Student: What are the two sequences?

Tutor: The target is a helix-turn-helix transcriptional regulator from Actinomycetes, possibly just one domain of it: MTQLGATVGMSRVAFTRRFTAIVGKPPMTYVRDWRLACAARLLRESDASLAVIARQIGYSTEFAFAGAFRRAFGVSPGRFRQLDKAPQQQST

The starting binder is a nanobody: QVQLVESGGGLAQAGGSLRLSCAASGRTSSLKGPAWFRQPPGKEREFVAAGSWNVPLTYYADSVKGRFTISRDNAKNTVYLQMNSLKPEDTAVYYCAAAKGFSRSRAEEYDYWGQGTQVTVSS

In silico complex, binder last:
């Protein structure tokens, strides 16, 4: 963020304010939300473990990933993976 | 308490477009998962689209994929459904829904519902 602001001749504070006004969230929050959206896609499109996904999207631990994911989505990564898998069970 | 109010419904010709809006008010900061459902005449309510309030993530029913787009305006606490290439089978009452946790196609996982807006597509 500081590097980007200097490149365009703006202070870090001015750039953040302008970005936030246009995008509706701060630059670092935008990046975090994008990474979490990528994680959500990986959870549904692969069998990758939570630890692997956490590493791929830049979290040092599975716990840090799960906490950030829950704050953004309101559900755990494990629960998210199971959405729409609740049963159409055939009774016998 | 959260209130959801749909607007933008009406009559359209096949091949036409409509844009639905869903304004959220009240304690909206706890909402994570907006969605659109529809109830065709004489049928059960069915899933149309789901998104996230905070992250760029969307899901669509196969019957609308490529034709409908869910989006949001964070400054207005408003969710949209852009409906293009409308077909007569898209005729339904469209409902906006929201959940405290992200949800997808299961209506029972949504905590708040609007009253619905009628969309009618003639051939």
């Amino acid at each position: 963020m500081t590097q980007l602001g200097a490149t365009v001749g703006m202070s870090r504070v001015a750039f953040t304010r302008r970005f936030t006004a246009i995008v509706g969230k701060p630059p670092m929050t935008y990046v975090r939300d994008w990474r979490l959206a990528c994680a959500a896609r990986l959870l549904r499109e692969s069998d990758a473990s939570l630890a692997v996904i956490a590493r791929q999207i830049g979290y040092s631990t599975e716990f840090a990933f799960a906490g950030a994911f829950r704050r953004a989505f309101g559900v755990s990564p494990g629960r998210f993976r199971q959405l729409d898998k609740a049963p159409q069970q055939q009774s016998t | 308490q959260v209130q959801l109010v749909e607007s933008g419904g009406g009559l359209a010709q096949a091949g036409g477009s409509l844009r639905l809006s869903c304004a959220a008010s009240g304690r909206t900061s706890s909402l994570k998962g907006p969605a659109w459902f529809r109830q065709p005449p004489g049928k059960e309510r069915e899933f149309v689209a789901a998104g996230s309030w905070n992250v760029p993530l969307t899901y669509y029913a196969d019957s609308v994929k490529g034709r409908f787009t869910i989006s949001r305006d964070n400054a207005k606490n408003t969710v949209y459904l852009q409906m293009n290439s409308l077909k007569p089978e898209d005729t339904a009452v469209y409902y906006c829904a929201a959940a405290k946790g992200f949800s997808r196609s299961r209506a029972e996982e949504y905590d708040y519902w609007g009253q619905g807006t009628q969309v009618t597509v003639s051939s």

Student: Where is the site?

Tutor: It spans the target's helical residues D33 to R44, R71 to F73, R79 and F80, along with loop residues including K25, G74, V75 and L83 to Q88. Numbering runs sequentially along each chain, with no antibody scheme. All structures here are predicted, and the binding outcomes are computed from them rather than measured. Each design is compared with the template, the best design so far, and all mutations are in the binder.

Student: What does K32G+G101S do?

Tutor: It comes out behind the starting design in the prediction. It removes a positive charge from CDR1 and gives a CDR3 glycine a small polar side chain. Neither design docks convincingly, so contacts cannot explain the difference.

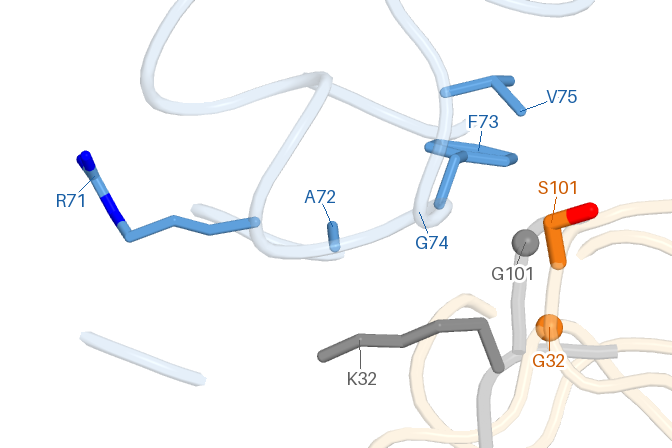
K32G+G101S near target R71 to V75, with old side chains in gray, new ones in orange and target residues in blue. Dashes in these pictures mark polar contacts in a single prediction; a bond that most other predictions lack is treated as absent in the text.

Student: And S52H+S103G?

Tutor: This pair is predicted to be deleterious. A CDR2 serine becomes a larger ring and a CDR3 serine loses its side chain, but there is no reliable placement to interpret.

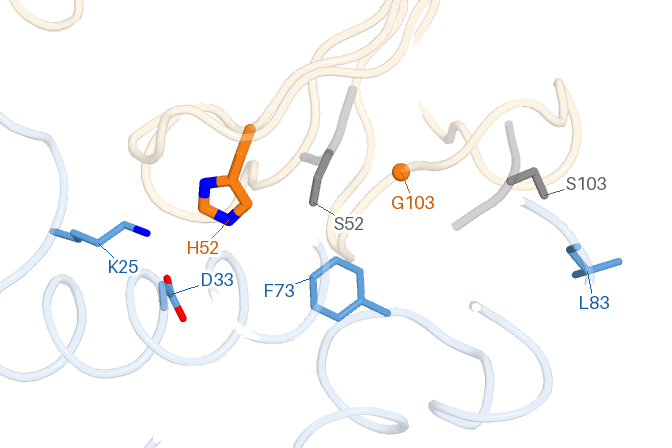
S52H+S103G with target K25, D33, F73 and L83.

Student: How about K32R+S105E?

Tutor: It falls behind in the prediction. CDR1 keeps its positive charge while CDR3 gains a negative one. The binding mode remains unresolved, and the starting design stays the template.

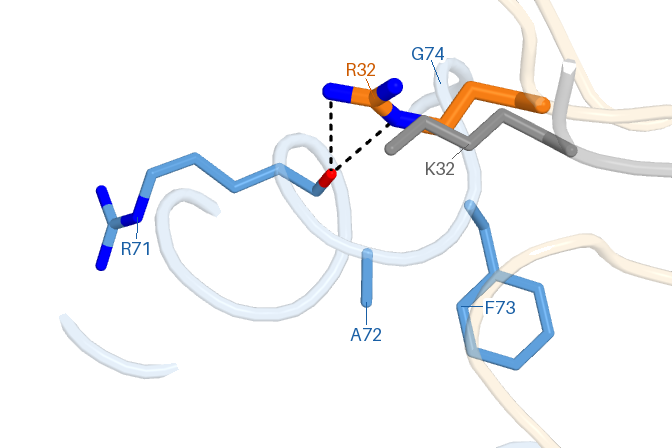
K32R beside target R71, A72, F73 and G74.

Student: What happens with P34M+L57I?

Tutor: It comes out far ahead in the prediction and becomes the template. A well-defined complex now appears, with I57 in CDR2 resting against target A37 and A40. Those alanines offer a shallow nonpolar surface that plausibly suits a branched hydrocarbon side chain. M34 in CDR1 has no consistent contact with the target, though replacing a proline could reshape the loop. Neither mutation can take the credit alone.

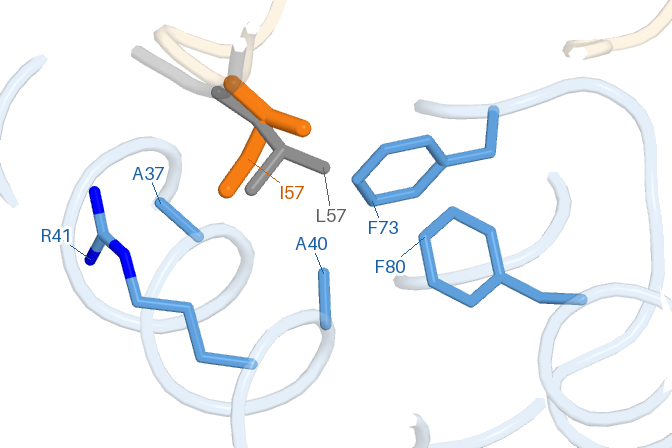
L57I with target A37, A40, R41, F73 and F80.

Student: What does R104G+S105R do to that template?

Tutor: It is predicted to destabilize the complex greatly. In the template's CDR3, R104 lies against target R44, L83 and D84, forming a salt bridge with D84 but sitting close to the like charge of R44. Binder S105 hydrogen-bonds to D84 through both backbone and side chain. The variant has no dependable pose, perhaps because glycine gives up the packing and arginine cannot copy serine's short-range bonding.

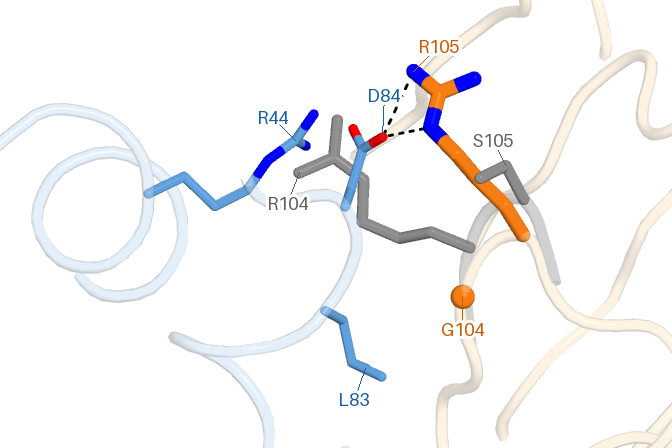
R104G+S105R with target R44, L83 and D84.

Student: And P56V+Y59M, both in CDR2?

Tutor: The prediction puts it far behind. Binder P56 sits against target D33 and A37, while Y59 only grazes target R44 and F80. Both replacements are hydrophobic, yet the docking becomes uncertain. Proline's ring may hold the loop in a shape that valine cannot maintain.

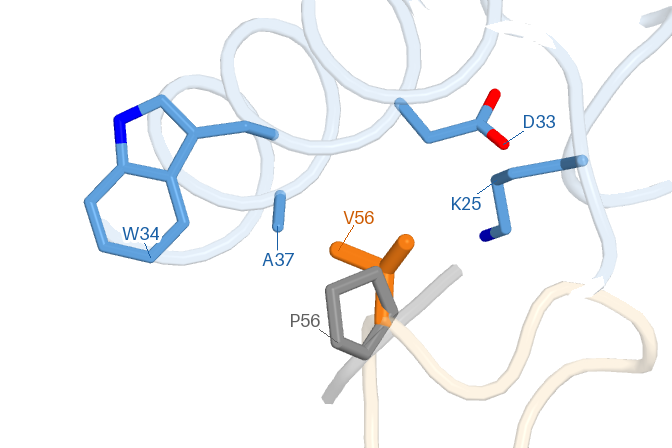
P56V with target K25, D33, W34 and A37.

Student: How does N54I+R104G fare?

Tutor: It is predicted to be strongly deleterious, with no settled binding mode. In the template, the backbone of CDR2's N54 hydrogen-bonds to target K25. Isoleucine retains those backbone atoms but favors different conformations. Glycine at 104 again removes the side chain facing target L83 and D84, so either change could be responsible.

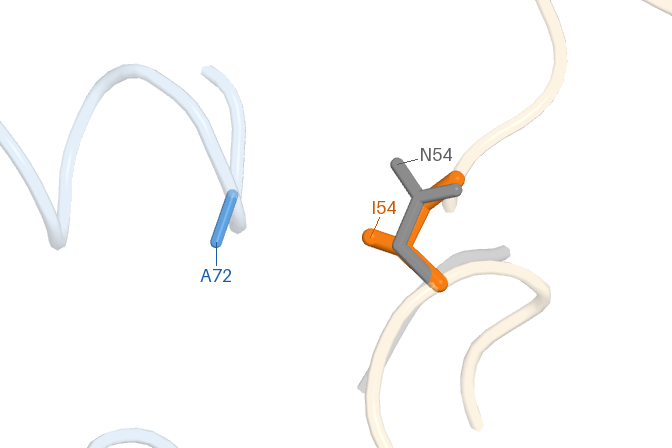
N54I near target A72.

Student: What about P56R+R106Y?

Tutor: This design comes out well behind in the prediction and cannot be placed reliably. A long, charged side chain replaces the proline against target D33 and A37. In CDR3, R106 lies against target D84, and tyrosine gives up the positive charge that would complement that acid.

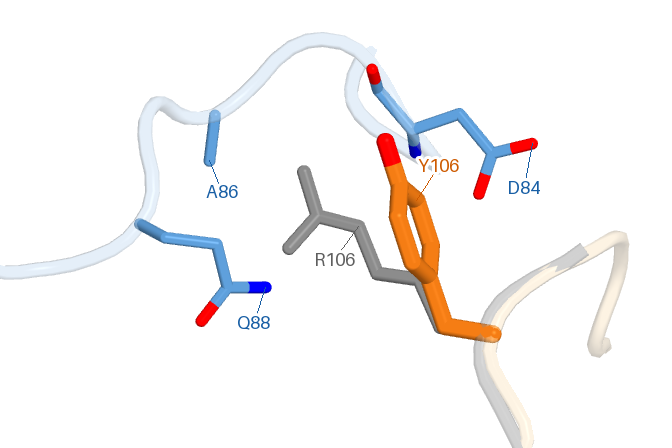
R106Y, overlaid on the template's pose, with target D84, A86 and Q88.

Student: And G101P+S105N?

Tutor: It is predicted to destabilize the complex substantially. Proline at 101 brushes target F73, G74 and V75 just as glycine does. N105, however, loses serine's hydrogen bonds to target D84 and only skims A86 and Q88. Elsewhere, binder K32 loses its packing on target G74, Y59 packs on target R44 while R104 stops doing so, and binder R72 approaches the like charge of target K25. The lost hydrogen bonds are a plausible cost, though proline may also shift the loop.

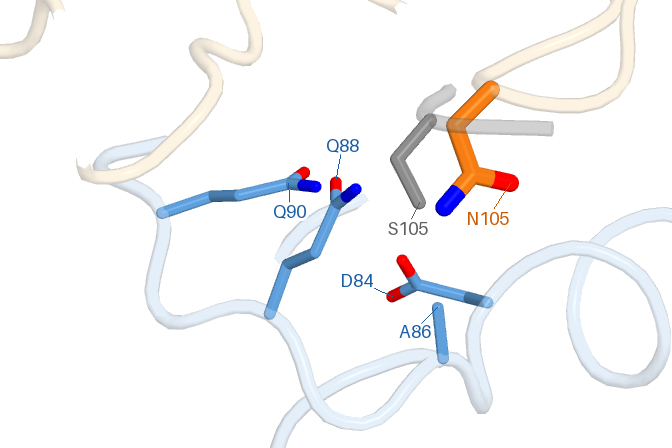
S105N with target D84, A86, Q88 and Q90.

Student: What is the result of K32R+F102P?

Tutor: A strongly deleterious change is predicted, and the pose becomes unreliable. Binder K32 hydrogen-bonds to the backbone of target R71 and lies against F73 and G74. In CDR3, F102 nestles among target F73, F80 and L83 and makes a backbone-to-backbone hydrogen bond with F73. Proline lacks both the aromatic ring and a backbone NH, making it the likelier cause, although arginine's part is not isolated.

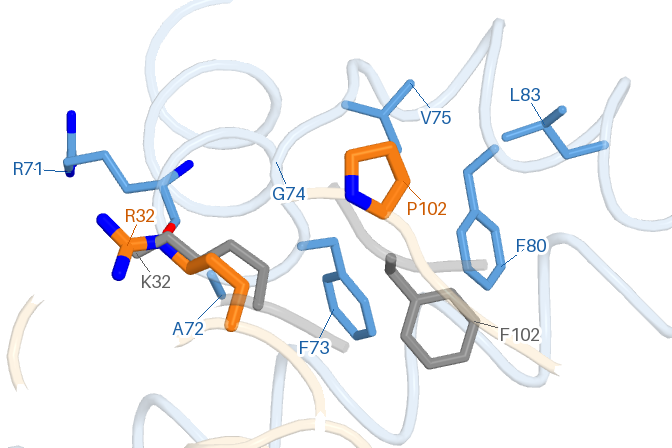
K32R+F102P with target R71 to V75, F80 and L83.

Student: How about P56G+S103P?

Tutor: It lands far behind in the prediction, without a clear docking arrangement. Glycine removes the ring that meets target D33 and A37 and loosens CDR2. Binder S103 has only slight contact with target L83, but proline there could distort the backbone between F102 and R104.

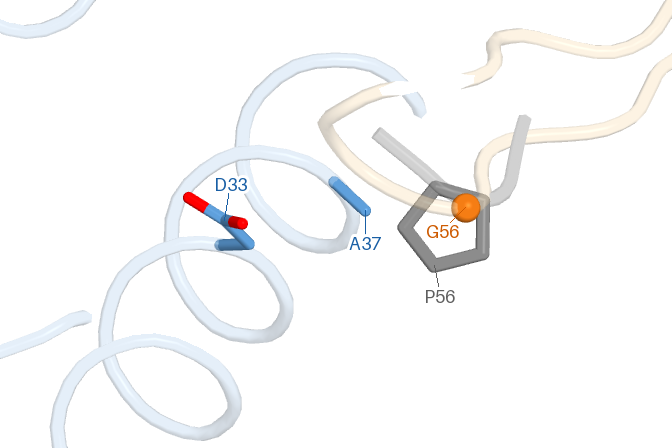
P56G with target D33 and A37.

Student: And Y59V+R104D?

Tutor: This is predicted to destabilize the complex severely, leaving no trustworthy pose. Valine shortens a side chain that only just reaches target R44 and F80. Aspartate at 104 might suit target R44, but it also puts a negative charge near target D84 and offers little nonpolar surface to L83.

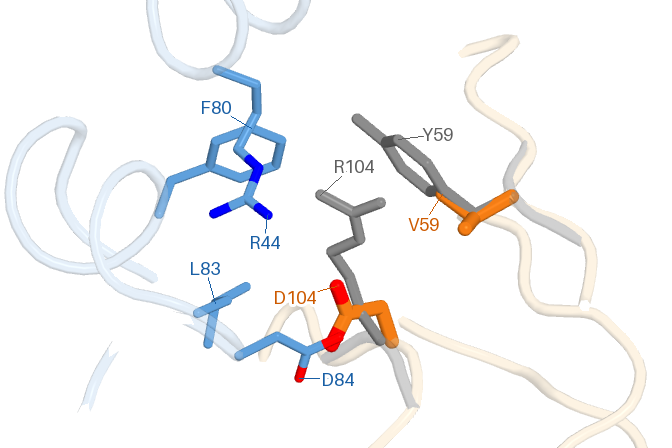
Y59V+R104D, overlaid on the template's pose, with target R44, F80, L83 and D84.

Student: What does Y59R+E109I do?

Tutor: It comes out far behind in the prediction, and its placement is uncertain. E109 in CDR3 forms a salt bridge with target R79, which isoleucine cannot make. Arginine at 59 could also be repelled by target R44.

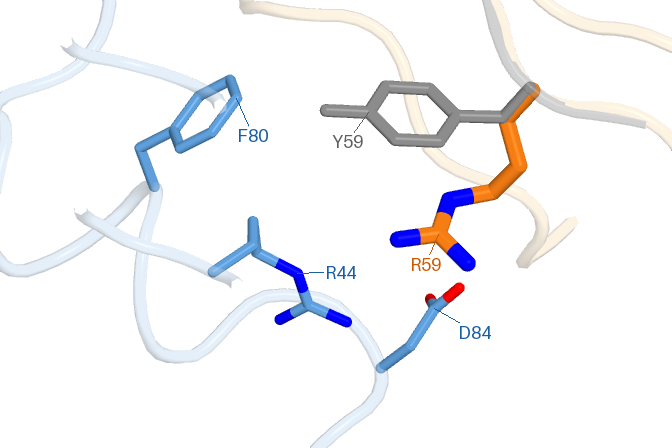
Y59R, overlaid on the template's pose, with target R44, F80 and D84.

Student: What about S52N+P56M?

Tutor: The pair is predicted to be highly deleterious, again without a defined pose. Binder S52 fits against target F73, where asparagine may be too bulky. Methionine trades proline's compact contact with target D33 and A37 for a flexible chain. Valine, arginine, glycine and methionine at 56 all appear in designs that fall behind, though always alongside another mutation.

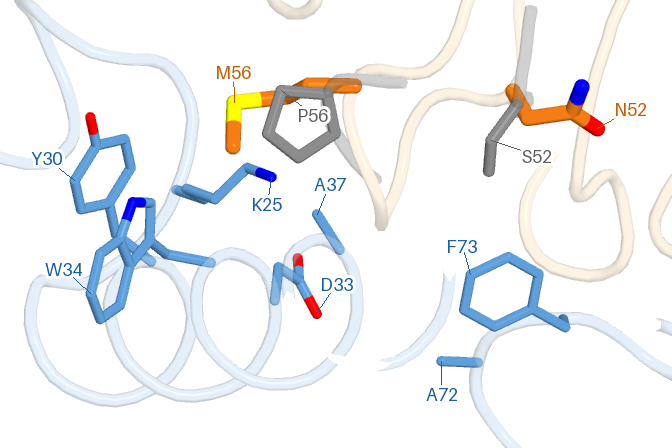
S52N+P56M with target K25, Y30, D33, W34, A37, A72 and F73.

Student: And I57V+R104L?

Tutor: It is predicted to stabilize the complex and becomes the template. V57 keeps the contacts with target A37 and A40 and adds F73, while binder V55 now packs on target D33. L104 still lies against target L83 and D84, giving up the salt bridge but also the like-charge encounter with target R44. I infer that 104 benefits from nonpolar bulk, which glycine and aspartate lack, and can do without a charge. The gain could still come from either mutation.

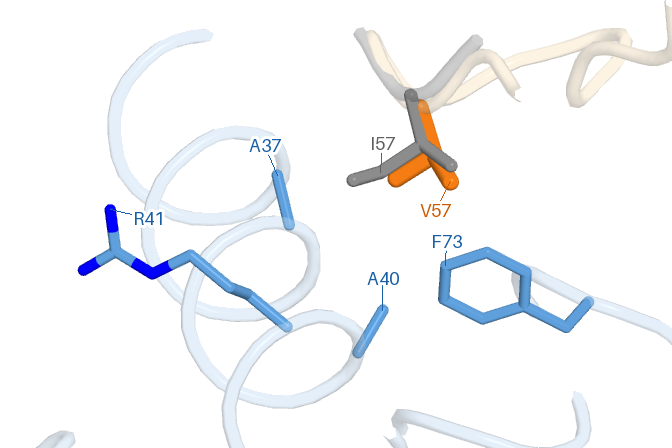
I57V with target A37, A40, R41 and F73.

Student: How does S52Q+S103F compare with this template?

Tutor: It trails by a wide margin in the prediction and no longer docks convincingly. Both serines grow considerably, one against target F73 and the other at the edge of target L83. Crowding is plausible, and would fit the designs with histidine or asparagine at 52.

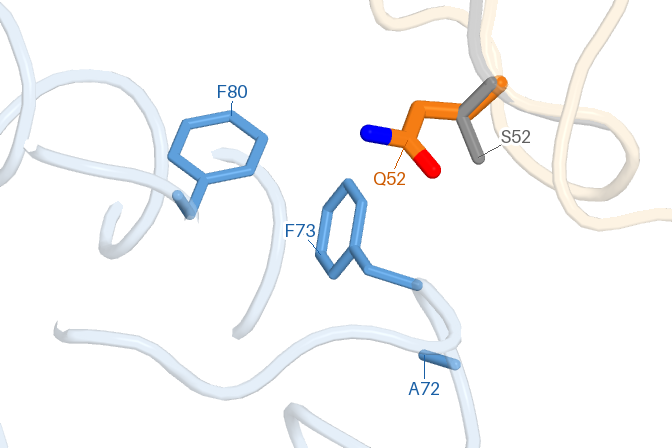
S52Q, overlaid on the template's pose, with target A72, F73 and F80.

Student: What happens with S105A+R106T?

Tutor: It is predicted to destabilize the complex greatly, and no firm pose remains. In this template, S105 hydrogen-bonds to target D84, while R106 forms a salt bridge with D84, hydrogen-bonds to its backbone and packs against both it and target Q88. Alanine removes the hydroxyl, and threonine removes the charge and reach, so the pair probably dismantles much of that network.

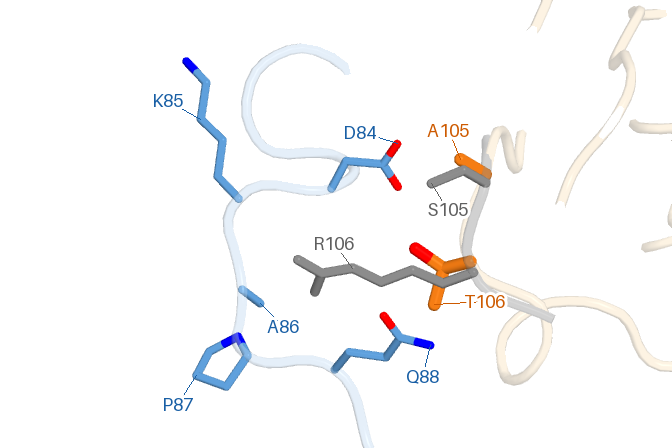
S105A+R106T with target D84, K85, A86, P87 and Q88.

Student: And L104R+R106W?

Tutor: It comes out far behind in the prediction. R104 regains its salt bridge with target D84 and packs on target R44 in place of leucine's L83 and D84. W106 loses arginine's salt bridge, but hydrogen-bonds to the backbone of target D84 and K85 and lies along K85, A86 and P87. Binder E109 also gains contact with P87. Meanwhile, binder S105 loses its hydrogen bonds to D84, and V55 its packing on target L36. The new contacts apparently do not make up for those lost.

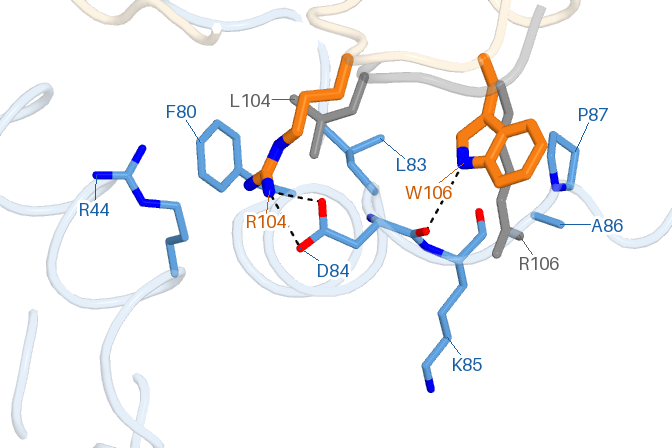
L104R+R106W with target R44, F80 and L83 to P87.

Student: Which design is best overall?

Tutor: The template carrying P34M+L57V+R104L relative to the start. It comes out far ahead of the starting design in the prediction, with a confidently modelled interface: QVQLVESGGGLAQAGGSLRLSCAASGRTSSLKGMAWFRQPPGKEREFVAAGSWNVPVTYYADSVKGRFTISRDNAKNTVYLQMNSLKPEDTAVYYCAAAKGFSLSRAEEYDYWGQGTQVTVSS

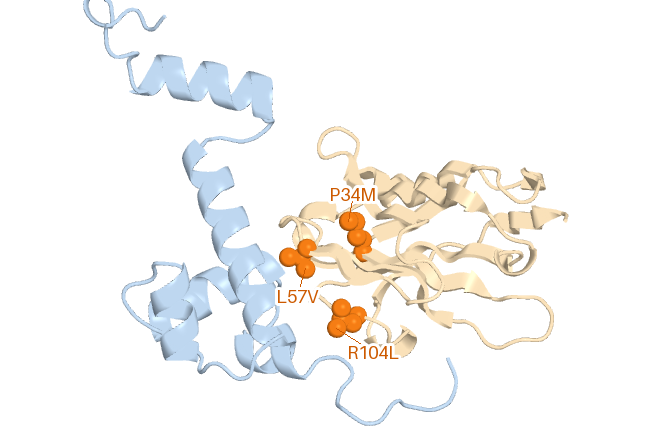
The whole final complex, with the target in pale blue, the binder in pale orange and side chains that differ from the start as orange spheres.

Student: So what does this target want from a binder?

Tutor: The predictions favor a nonpolar center with polar contacts around it. Binder V55, P56 and V57 cover the target helix around D33, A37 and A40, where compact hydrophobic side chains fit. Target F73 is a hub, met by a small serine at 52 and an aromatic F102 that also reaches target F80 and L83. Leucine at 104 extends that packing.

Around this center, the predictions favor binder K32 at the backbone of target R71, a small hydrogen-bonding S105 and a positive R106 at target D84, and an acidic E109 opposite target R79.

They disfavor replacing P56, enlarging S52, putting proline at 101 to 103, using glycine or aspartate at 104, and disturbing the bonds to target D84 from 105 and 106. Binder Y59 also seems best kept, despite its light contact. Because every design changes two residues together, these preferences for individual positions remain inferences.